# Recognition of a PTS EIIA domain by a helical minibinder

A tyrosine stands at the centre of this binding site, offering a broad aromatic face from the side of a helix. Leucines, an isoleucine and a lysine surround it, and a histidine lies on a neighbouring strand. The target is a PTS EIIA type-2 domain-containing protein from Liquorilactobacillus.

Target sequence: MKKIILWEPTFINTKKKELINDVVDYLLKKNLIYSCDEVAKAINYRESLNSTIIAHNLAAPHAKSGAIRQTILLFIKLKEGEFVTDWTENDKSIDRFIFTLIPEKCSLNDLQALKNFYIHLSKNNVMQLFCRGKKDEIRKLLWDEGD

The binder is a 67-residue miniprotein that presents two helices to the site.

Starting binder sequence: NDEEDEIREILREMEREFRRIKRRIAERLERREEEEDSDEGEEETKEQIKIIRKIYHIMRDIFRARP

Computed backbone of the complex, before any changes:
């Protein structure tokens, strides 16, 4: 499983579509996906079904696609003052994202790790760190410091 | 089929853990009602239950995705 933090990246992120395009462009450049169009399509389709907003400023977009090379867990914190306001609910300003991107054949080890991650995320103190925490705190949450 | 059985066991464990978390939050809500705490505390607890449901649905999406 590939774990990534993008802290205050230089994106065109005033709209949901632009953020998703910037994310898949980044992933293609890192050789983590085969196709920007296929992965963006999968993310946009999942977002069209129901909201992935999990806190006032945090969304958890996710998708499965044959164009994904390996399981990806990607955290993004936008620059101060930058928000996406058209994610799913127009009355929310989202500036933090947990992307979960899964290949068509996801390993059992990756599924177990994702289960443990999301169960941990459901704790209020952990959720608050993802919403407001510093880069080092997010890094510790993603890379399991106490193993 | 052994791989499918292992995936099903992971899903069962996940369901048990989320059920357990929901129960603990619901018990906090009941205790606050007995203590006549503010409406803000009750609303925050209800919001936490909604968030847990969303996280659970994300995990179900991930585990149910088949080729």
């Amino acid at each position: 499983m590939k774990k990534i933090i993008l802290w205050e990246p230089t994106f065109i992120n005033t709209k949901k579509k632009e953020l998703i395009n910037d994310v898949v462009d980044y992933l293609l450049k890192k050789n983590l996906i085969y196709s920007c169009d296929e992965v963006a399509k999968a993310i946009n389709y999942r977002e069209s079904l129901n909201s992935t907003i999990i806190a006032h400023n945090l969304a958890a977009p996710h998708a499965k696609s044959g164009a994904i090379r390996q399981t990806i867990l990607l955290f993004i914190k936008l620059k101060e003052g930058e928000f996406v306001t058209d994610w799913t609910e127009n009355d929310k300003s989202i500036d933090r994202f947990i992307f979960t991107l899964i290949p068509e054949k996801c390993s059992l080890n990756d599924l177990q790790a994702l289960k443990n991650f999301y169960i941990h995320l459901s704790k209020n103190n952990v959720m608050q760190l993802f919403c407001r925490g510093k880069k080092d705190e997010i890094r510790k949450l993603l890379w399991d410091e106490g193993d | 089929n052994d791989e499918e059985d292992e995936i099903r066991e992971i899903l069962r464990e996940m369901e048990r853990e989320f059920r357990r978390i929901k129960r603990r939050i619901a018990e906090r809500l009941e205790r606050r009602e007995e203590e006549e705490d503010s409406d803000e505390g009750e609303e925050e607890t209800k919001e936490q239950i909604k968030i847990i449901r969303k996280i659970y649905h994300i995990m179900r999406d991930i585990f149910r995705a088949r080729p």

All structures and binding effects described here are computed, not measured. Each round alters the template, meaning the best design so far, and is judged against it. Substitutions are always in the binder, and target residues, such as the central Y118, are identified as the target's.

## Round 1: K54Q

Binder K54, in helix 2, rests on target I54 and hydrogen-bonds to the backbone of target I53. Replacing it with glutamine leaves predicted affinity essentially unchanged, and the template stays. Q54 keeps the packing and bonds to the backbone of target S51 instead. A positive charge seems dispensable here when another long polar side chain can reach the backbone.

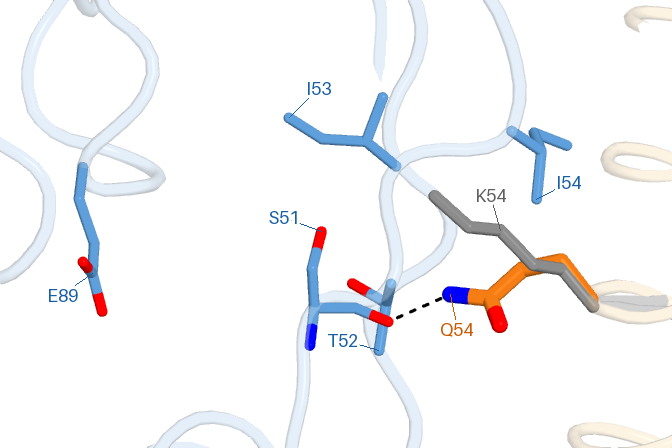
K54Q near target S51, I53 and I54, with the old side chain gray, the new one orange and target residues blue. In every panel, a dashed line is a polar contact in that particular model; some don't hold up in repeat predictions, and the text doesn't count them.

## Round 2: I58P, A65I

I58, in helix 2, lies against target H62 and Y118, while A65, in the closing loop, makes a backbone hydrogen bond to target K64. The pair is predicted to destabilize the complex severely, and no reliable binding geometry emerges. Proline lacks the amide hydrogen a helix needs, making it the likelier cause, although A65I is not tested separately.

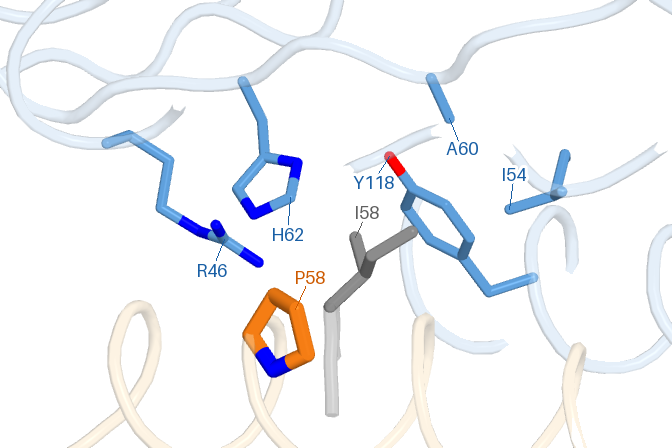
I58P with target I54, A60, H62 and Y118.

## Round 3: F18M, I52W, I62N, F63L

F18, in helix 1, touches target I119. In helix 2, I52 meets target S122, I62 meets target T100, I102 and Y118, and F63 meets target L111 and K115. Predicted affinity falls sharply, and the binder's placement becomes uncertain. Asparagine may suit the largely nonpolar surroundings of position 62 poorly, and tryptophan may crowd position 52, but the effects cannot be separated.

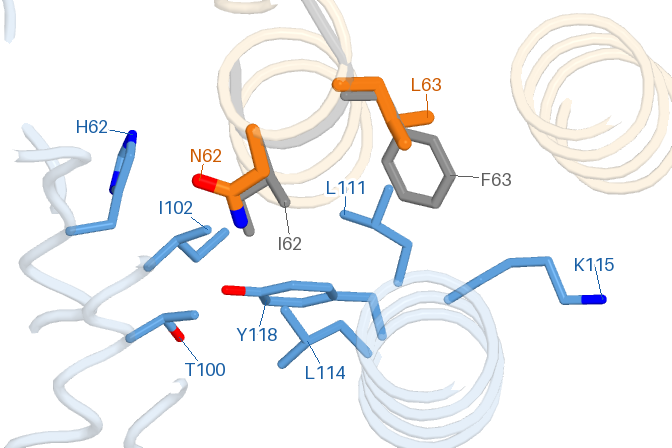
I62N and F63L with target T100, I102, L111, K115 and Y118.

## Round 4: I51F, I55D

In helix 2, I51 only grazes target I54 and M127, whereas I55 sits against target Y118, L121 and S122. Together the substitutions are predicted to weaken binding greatly, with no dependable model of the complex. Burying an aspartate beside a leucine and an aromatic ring would cost much of its hydration, a plausible cause alongside the added bulk of F51.

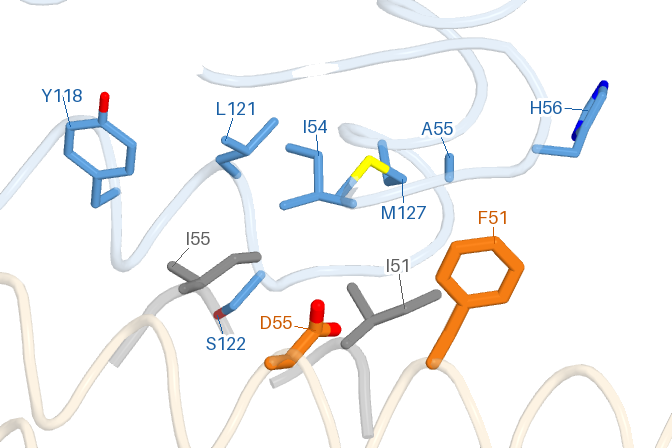
I55D and I51F, overlaid on the template's pose, with target I54, Y118, L121 and M127.

## Round 5: E6M, E17Q, Q48D, I62T

Helix 1 residues E6 and E17 lean on target L108 and I119, respectively. Q48, in helix 2, brushes target N124, and I62 occupies the patch beside target Y118. A large fall in predicted affinity follows, leaving the contacts unresolved. This variant also makes position 62 more polar, which suggests a need for hydrophobic packing there without proving it.

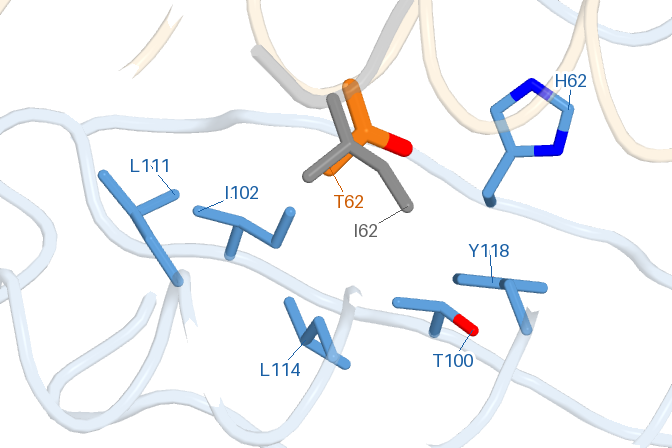
I62T with target H62, T100, I102 and Y118.

## Round 6: Q48L, P67N

Q48 has only a glancing contact with target N124, and the terminal P67 rests on target E104. These substitutions are predicted to destabilize the complex, and the variant has no well-defined position on the target. Both sites are peripheral, and their contacts do not explain the loss.

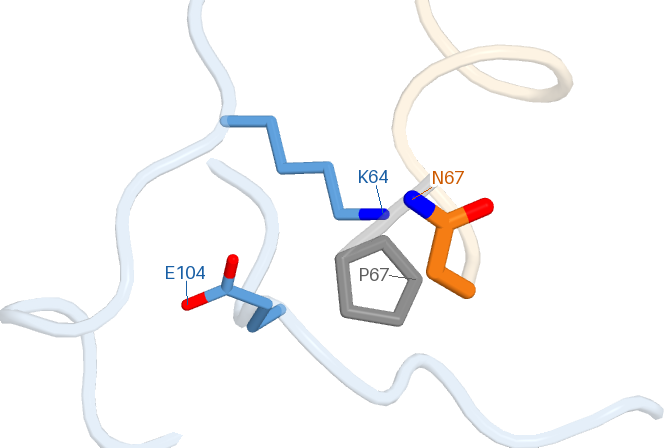
P67N, overlaid on the template's pose, with target K64 and E104.

## Round 7: F63N

F63, near the end of helix 2, covers target L111 and K115. Asparagine alone is predicted to weaken binding, and the docking becomes uncertain. A leucine and the hydrocarbon stem of a lysine form a greasy surface, which a short polar amide probably cannot cover well.

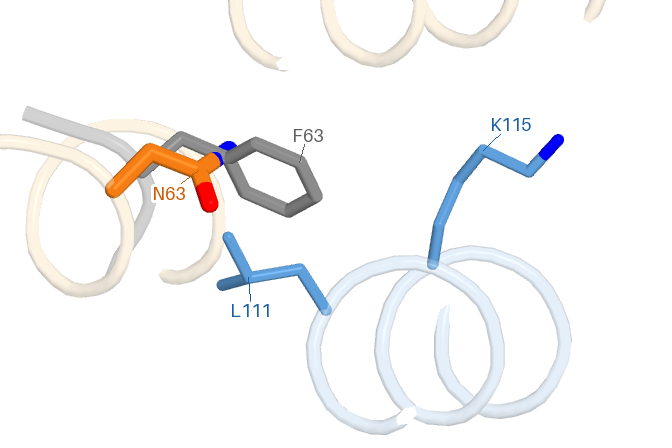
F63N with target L111 and K115.

## Round 8: I21Y, I58N, F63W, P67K

I21, in helix 1, skims target I119 and S122. I58 contacts target H62 and Y118, F63 contacts target L111 and K115, and P67 contacts target E104. Predicted affinity falls steeply, with no trustworthy pose to inspect. Polarity at 58 and extra bulk at 21 or 63 are all possible causes. The starting design remains the template.

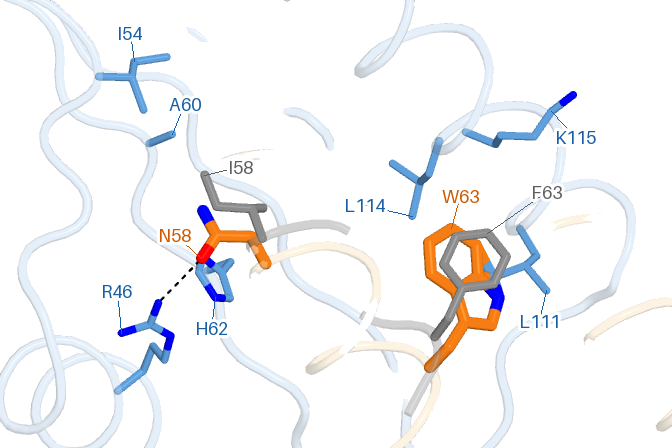
I58N and F63W with target A60, H62, L111 and K115.

## Round 9: K54R, A65Y

K54 and A65 hydrogen-bond to the target backbone at I53 and K64, respectively. This pair is predicted to stabilize the complex, and the variant becomes the template.

R54 packs against target I54 and bonds to its backbone, despite the like charge of target K92 nearby. Y65 makes no persistent target contact. Binder I55 and I58 now also reach target I54, and binder I51 settles on target M127. Arginine may help seat helix 2 against this target loop, though neither substitution is tested alone.

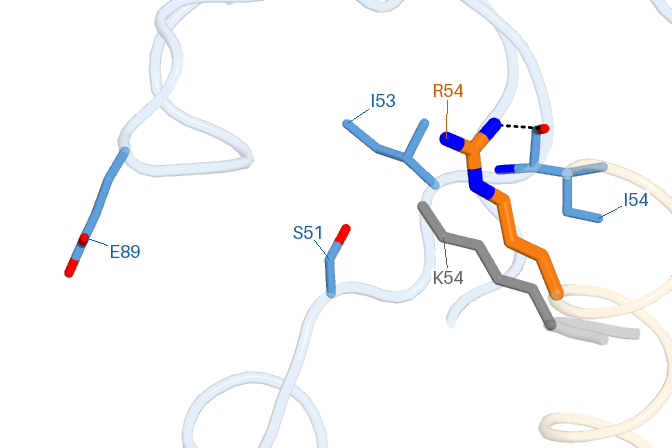
K54R with target S51, I53, I54 and E89.

## Round 10: E6D, E17K, I21L, F63W

Along helix 1, E6 touches target L108, E17 touches target I119, and I21 lies at the fringe of the site. F63 covers target L111 and K115. The combination is predicted to weaken binding drastically, and no convincing arrangement is found. Tryptophan again appears in a large loss and may be oversized, but the charge reversal at 17, near a helix bearing target K115, could also matter.

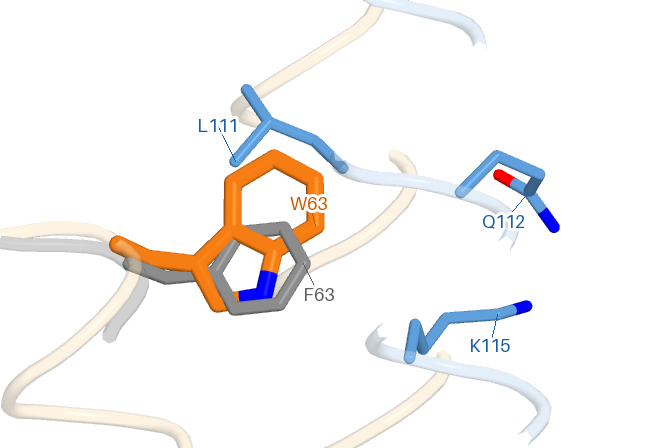
F63W with target L111, Q112 and K115.

## Round 11: E3Y, I58V

E3, at the start of helix 1, touches target L108, and I58 lies against target I54, H62 and Y118. Predicted affinity holds about level, so neither substitution is kept. Y3 adds a hydrogen bond to the backbone of target C106, while binder I7 loses target L108. V58 retains target H62 and Y118 and trades I54 for A60. A smaller hydrophobic residue appears tolerable at 58, though gains and losses may cancel.

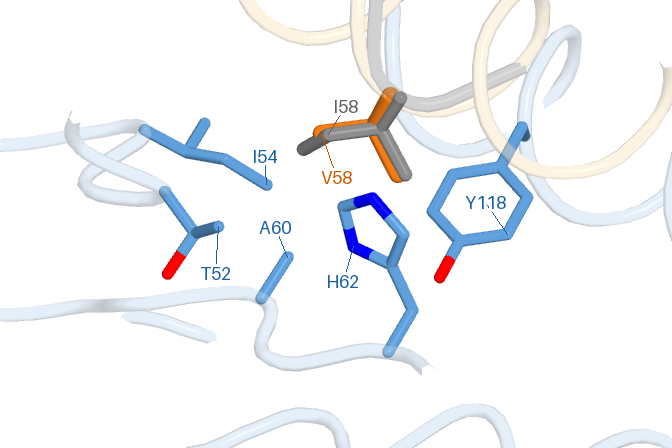
I58V with target I54, A60, H62 and Y118.

## Round 12: E6G

E6 rests on target L108. Removing its side chain has no appreciable effect on predicted binding, and the template is retained. G6 scarcely reaches the leucine, while binder I10 picks up target L111 and binder I62 picks up target H62. The glutamate seems to contribute little, a reminder that a contact need not be an anchor.

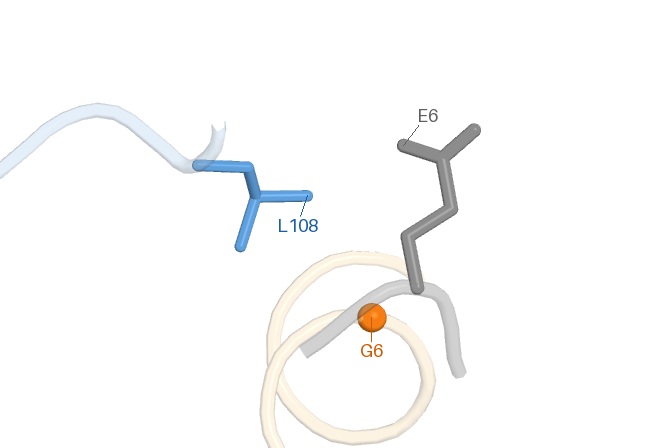
E6G with target L108.

## Round 13: I10Q, I51V, I55V, I58V

I10, in helix 1, packs against target K115. In helix 2, I51 meets target M127, I55 spans target I54, Y118, L121, S122 and M127, and I58 meets target I54, H62 and Y118. With these isoleucines replaced, predicted affinity falls.

Q10 hydrogen-bonds to target K115, and V51 and V58 stay in contact. V55, however, retains only target Y118 and L121, and binder R54 loses its backbone hydrogen bond. Shortening several neighbours probably loosens helix 2, and the new polar contact may not repay the packing lost at position 10.

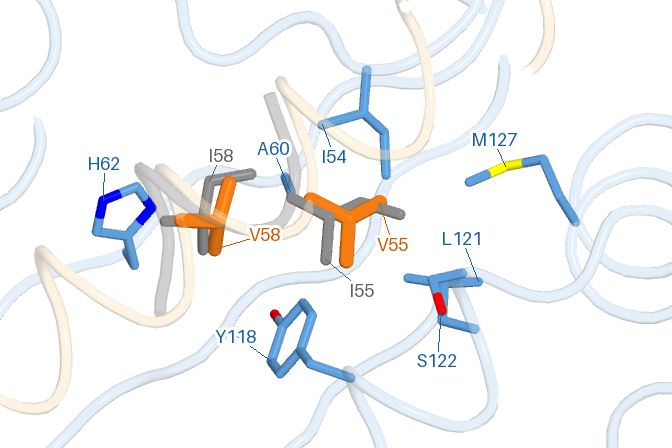
I55V and I58V with target I54, H62, Y118, L121 and M127.

## Round 14: E6D, Q48S, I52P, R54M

E6, Q48 and I52 touch target L108, N124 and S122, respectively, and R54 bonds to the backbone of target I54. The set is predicted to destabilize the complex strongly. D6 keeps its contact, but S48 lets go and P52 hardly meets the target. M54 preserves packing without the hydrogen bond, and binder I55 loses target I54 and M127. A helix distorted by proline and the missing backbone bond are both plausible contributors.

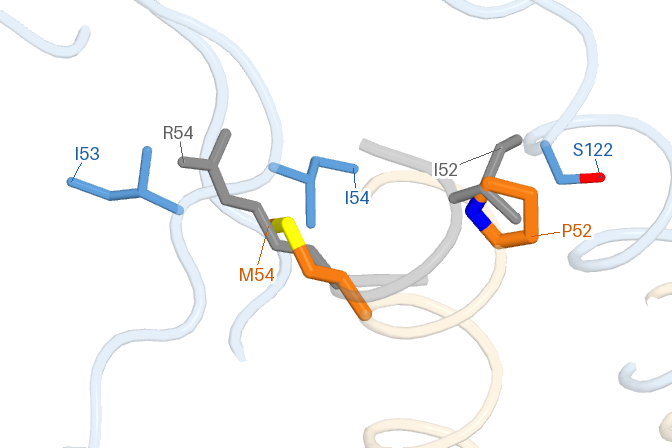
R54M and I52P with target I53, I54 and S122.

## Round 15: E3Y, I52V, F63L, R64A

E3 touches target L108, I52 touches target S122, and F63 covers target L111 and K115. R64, at the end of helix 2, has no lasting partner on the target. Predicted affinity rises, and all four substitutions enter the template.

Y3 lies against target K105 and L108 and bonds to the backbone of target C106. L63 keeps the phenylalanine's partners, supplying the nonpolar cover that asparagine presumably could not. V52 makes only faint contact and A64 none that persists, while binder I62 trades target I102 for H62. The tyrosine may secure helix 1, but it brought no net gain in round 11, so credit belongs to the set.

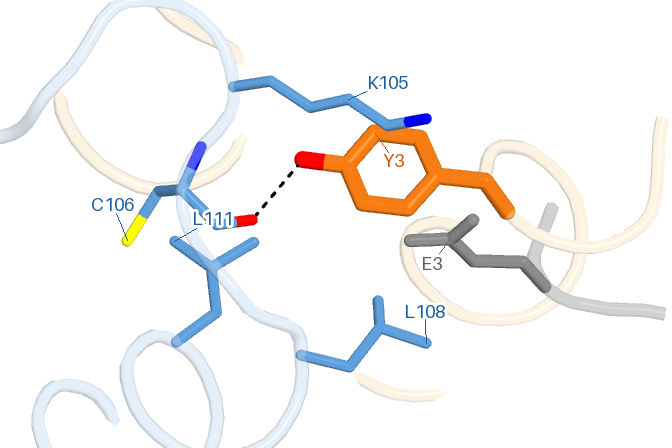
E3Y with target K105, C106, L108 and L111.

## Round 16: E6D, R54K, I58T, D61V

E6 touches target L108, R54 bonds to the backbone of target I54, and I58 nestles among target I54, A60, H62 and Y118. D61, in helix 2, forms a salt bridge with target R46 and a hydrogen bond with target H62. These substitutions are predicted to weaken binding by a wide margin.

D6 holds its contact, but K54 lacks the backbone bond, T58 keeps only target H62 and Y118, and V61 can make neither of the aspartate's polar interactions. Losing that matched charge is a likely contributor, compounded by thinner packing on target I54.

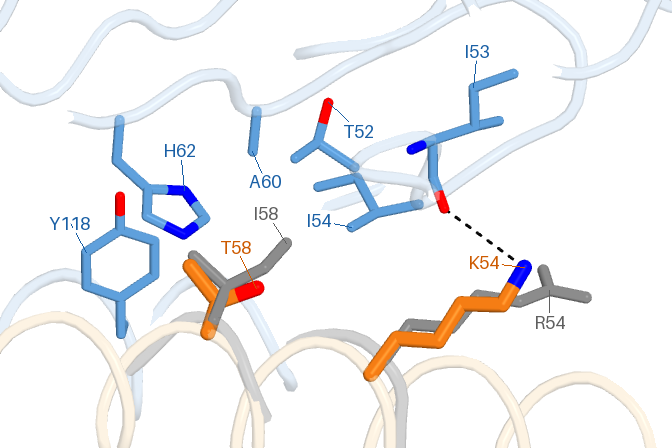
I58T and R54K with target I53, I54, A60, H62 and Y118.

## Round 17: I10D

I10 lies against target K115. With aspartate in its place, predicted affinity falls sharply. D10 only grazes target Q112 and K115, forming no salt bridge, and binder I7 loses target L111. The position apparently needs to cover the lysine's hydrocarbon stem, a job for which an opposite charge is no replacement. Aspartate's weak helix propensity may add to the cost.

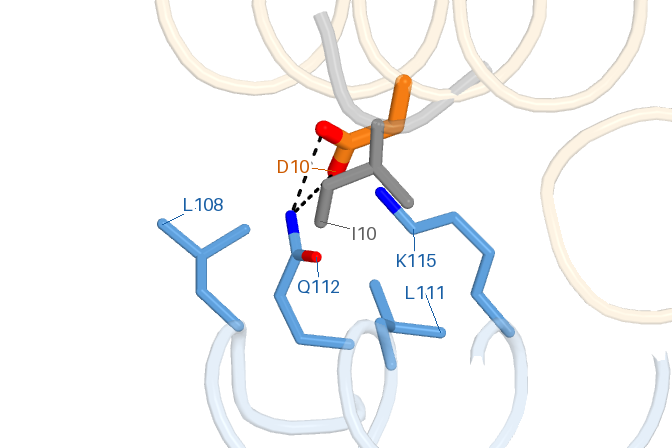
I10D with target L111, Q112 and K115.

## Round 18: M14A

M14, one helical turn beyond I10, also contacts target K115. Trimming it to alanine is predicted to strengthen binding, and the substitution is carried forward. A14 still touches the lysine, and binder F18 now reaches target S122. The small, helix-favoring residue probably lets helix 1 settle more snugly than the long, flexible methionine did.

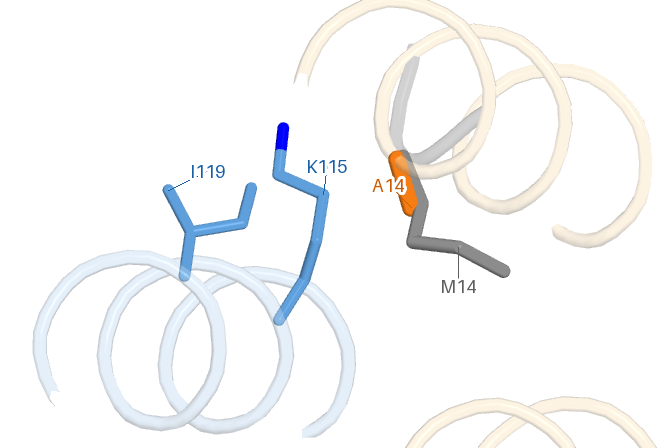
M14A with target K115 and I119.

## Round 19: Y3E, I62F

Y3 contacts target K105 and L108 and the backbone of target C106, while I62 contacts target H62, T100 and Y118. The pair is predicted to destabilize the complex, and the template stands. E3 keeps only target L108, which binder I7 also regains. F62 gains target I102 and L114 but loses H62. The tyrosine's lost contacts or a poorer fit of the new ring could be responsible, so a wider reach at 62 does not ensure a better design.

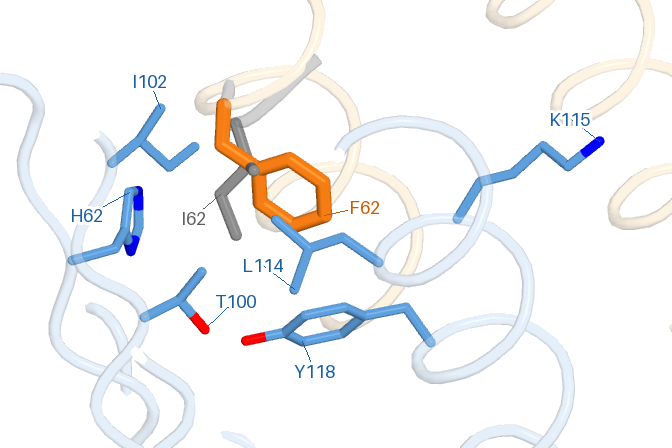
I62F with target H62, T100, I102, L114 and Y118.

## What the target asks of a binder

The best design is the template from round 18, carrying E3Y, M14A, I52V, K54R, F63L, R64A and A65Y. Its predicted binding is far stronger than that of the starting design, and its interface is modelled with confidence. In this model, binder Y65 also packs against target A63 and K64 and makes a backbone hydrogen bond to the latter.

Final binder sequence: NDYEDEIREILREAEREFRRIKRRIAERLERREEEEDSDEGEEETKEQIKIVRRIYHIMRDILAYRP

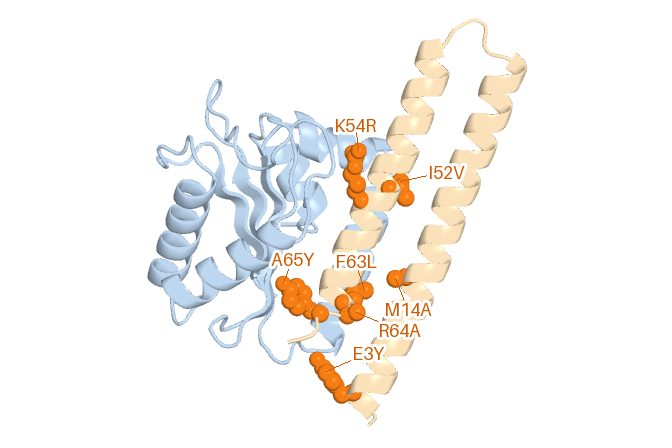
The final complex, with the target pale blue, the binder pale orange and side chains that differ from the start as orange spheres.

The predictions favor a hydrophobic face on helix 2, with binder I55, I58, M59 and I62 gathered around target Y118. Polar partners border this core: binder D61 pairs with target R46 and H62, and binder R54 reaches the backbone of target I54. Support for these preferences comes from the modelled contacts and mostly from combined substitutions.

The clearest evidence surrounds target K115, which is best treated as a nonpolar stem with a charged tip. The predictions favor isoleucine at binder position 10, a small alanine at 14, and leucine or phenylalanine at 63, while binder E13 supplies the salt bridge. Tyrosine at 3 appears useful in combination, and position 6 tolerates even glycine.

The changes to avoid, by these predictions, are short polar or charged residues at 10 and 63 and, less certainly, at 55, 58 and 62. Proline within helix 2, tryptophan at 63, removal of the charge at 61 and shortening several core isoleucines at once all accompany predicted losses.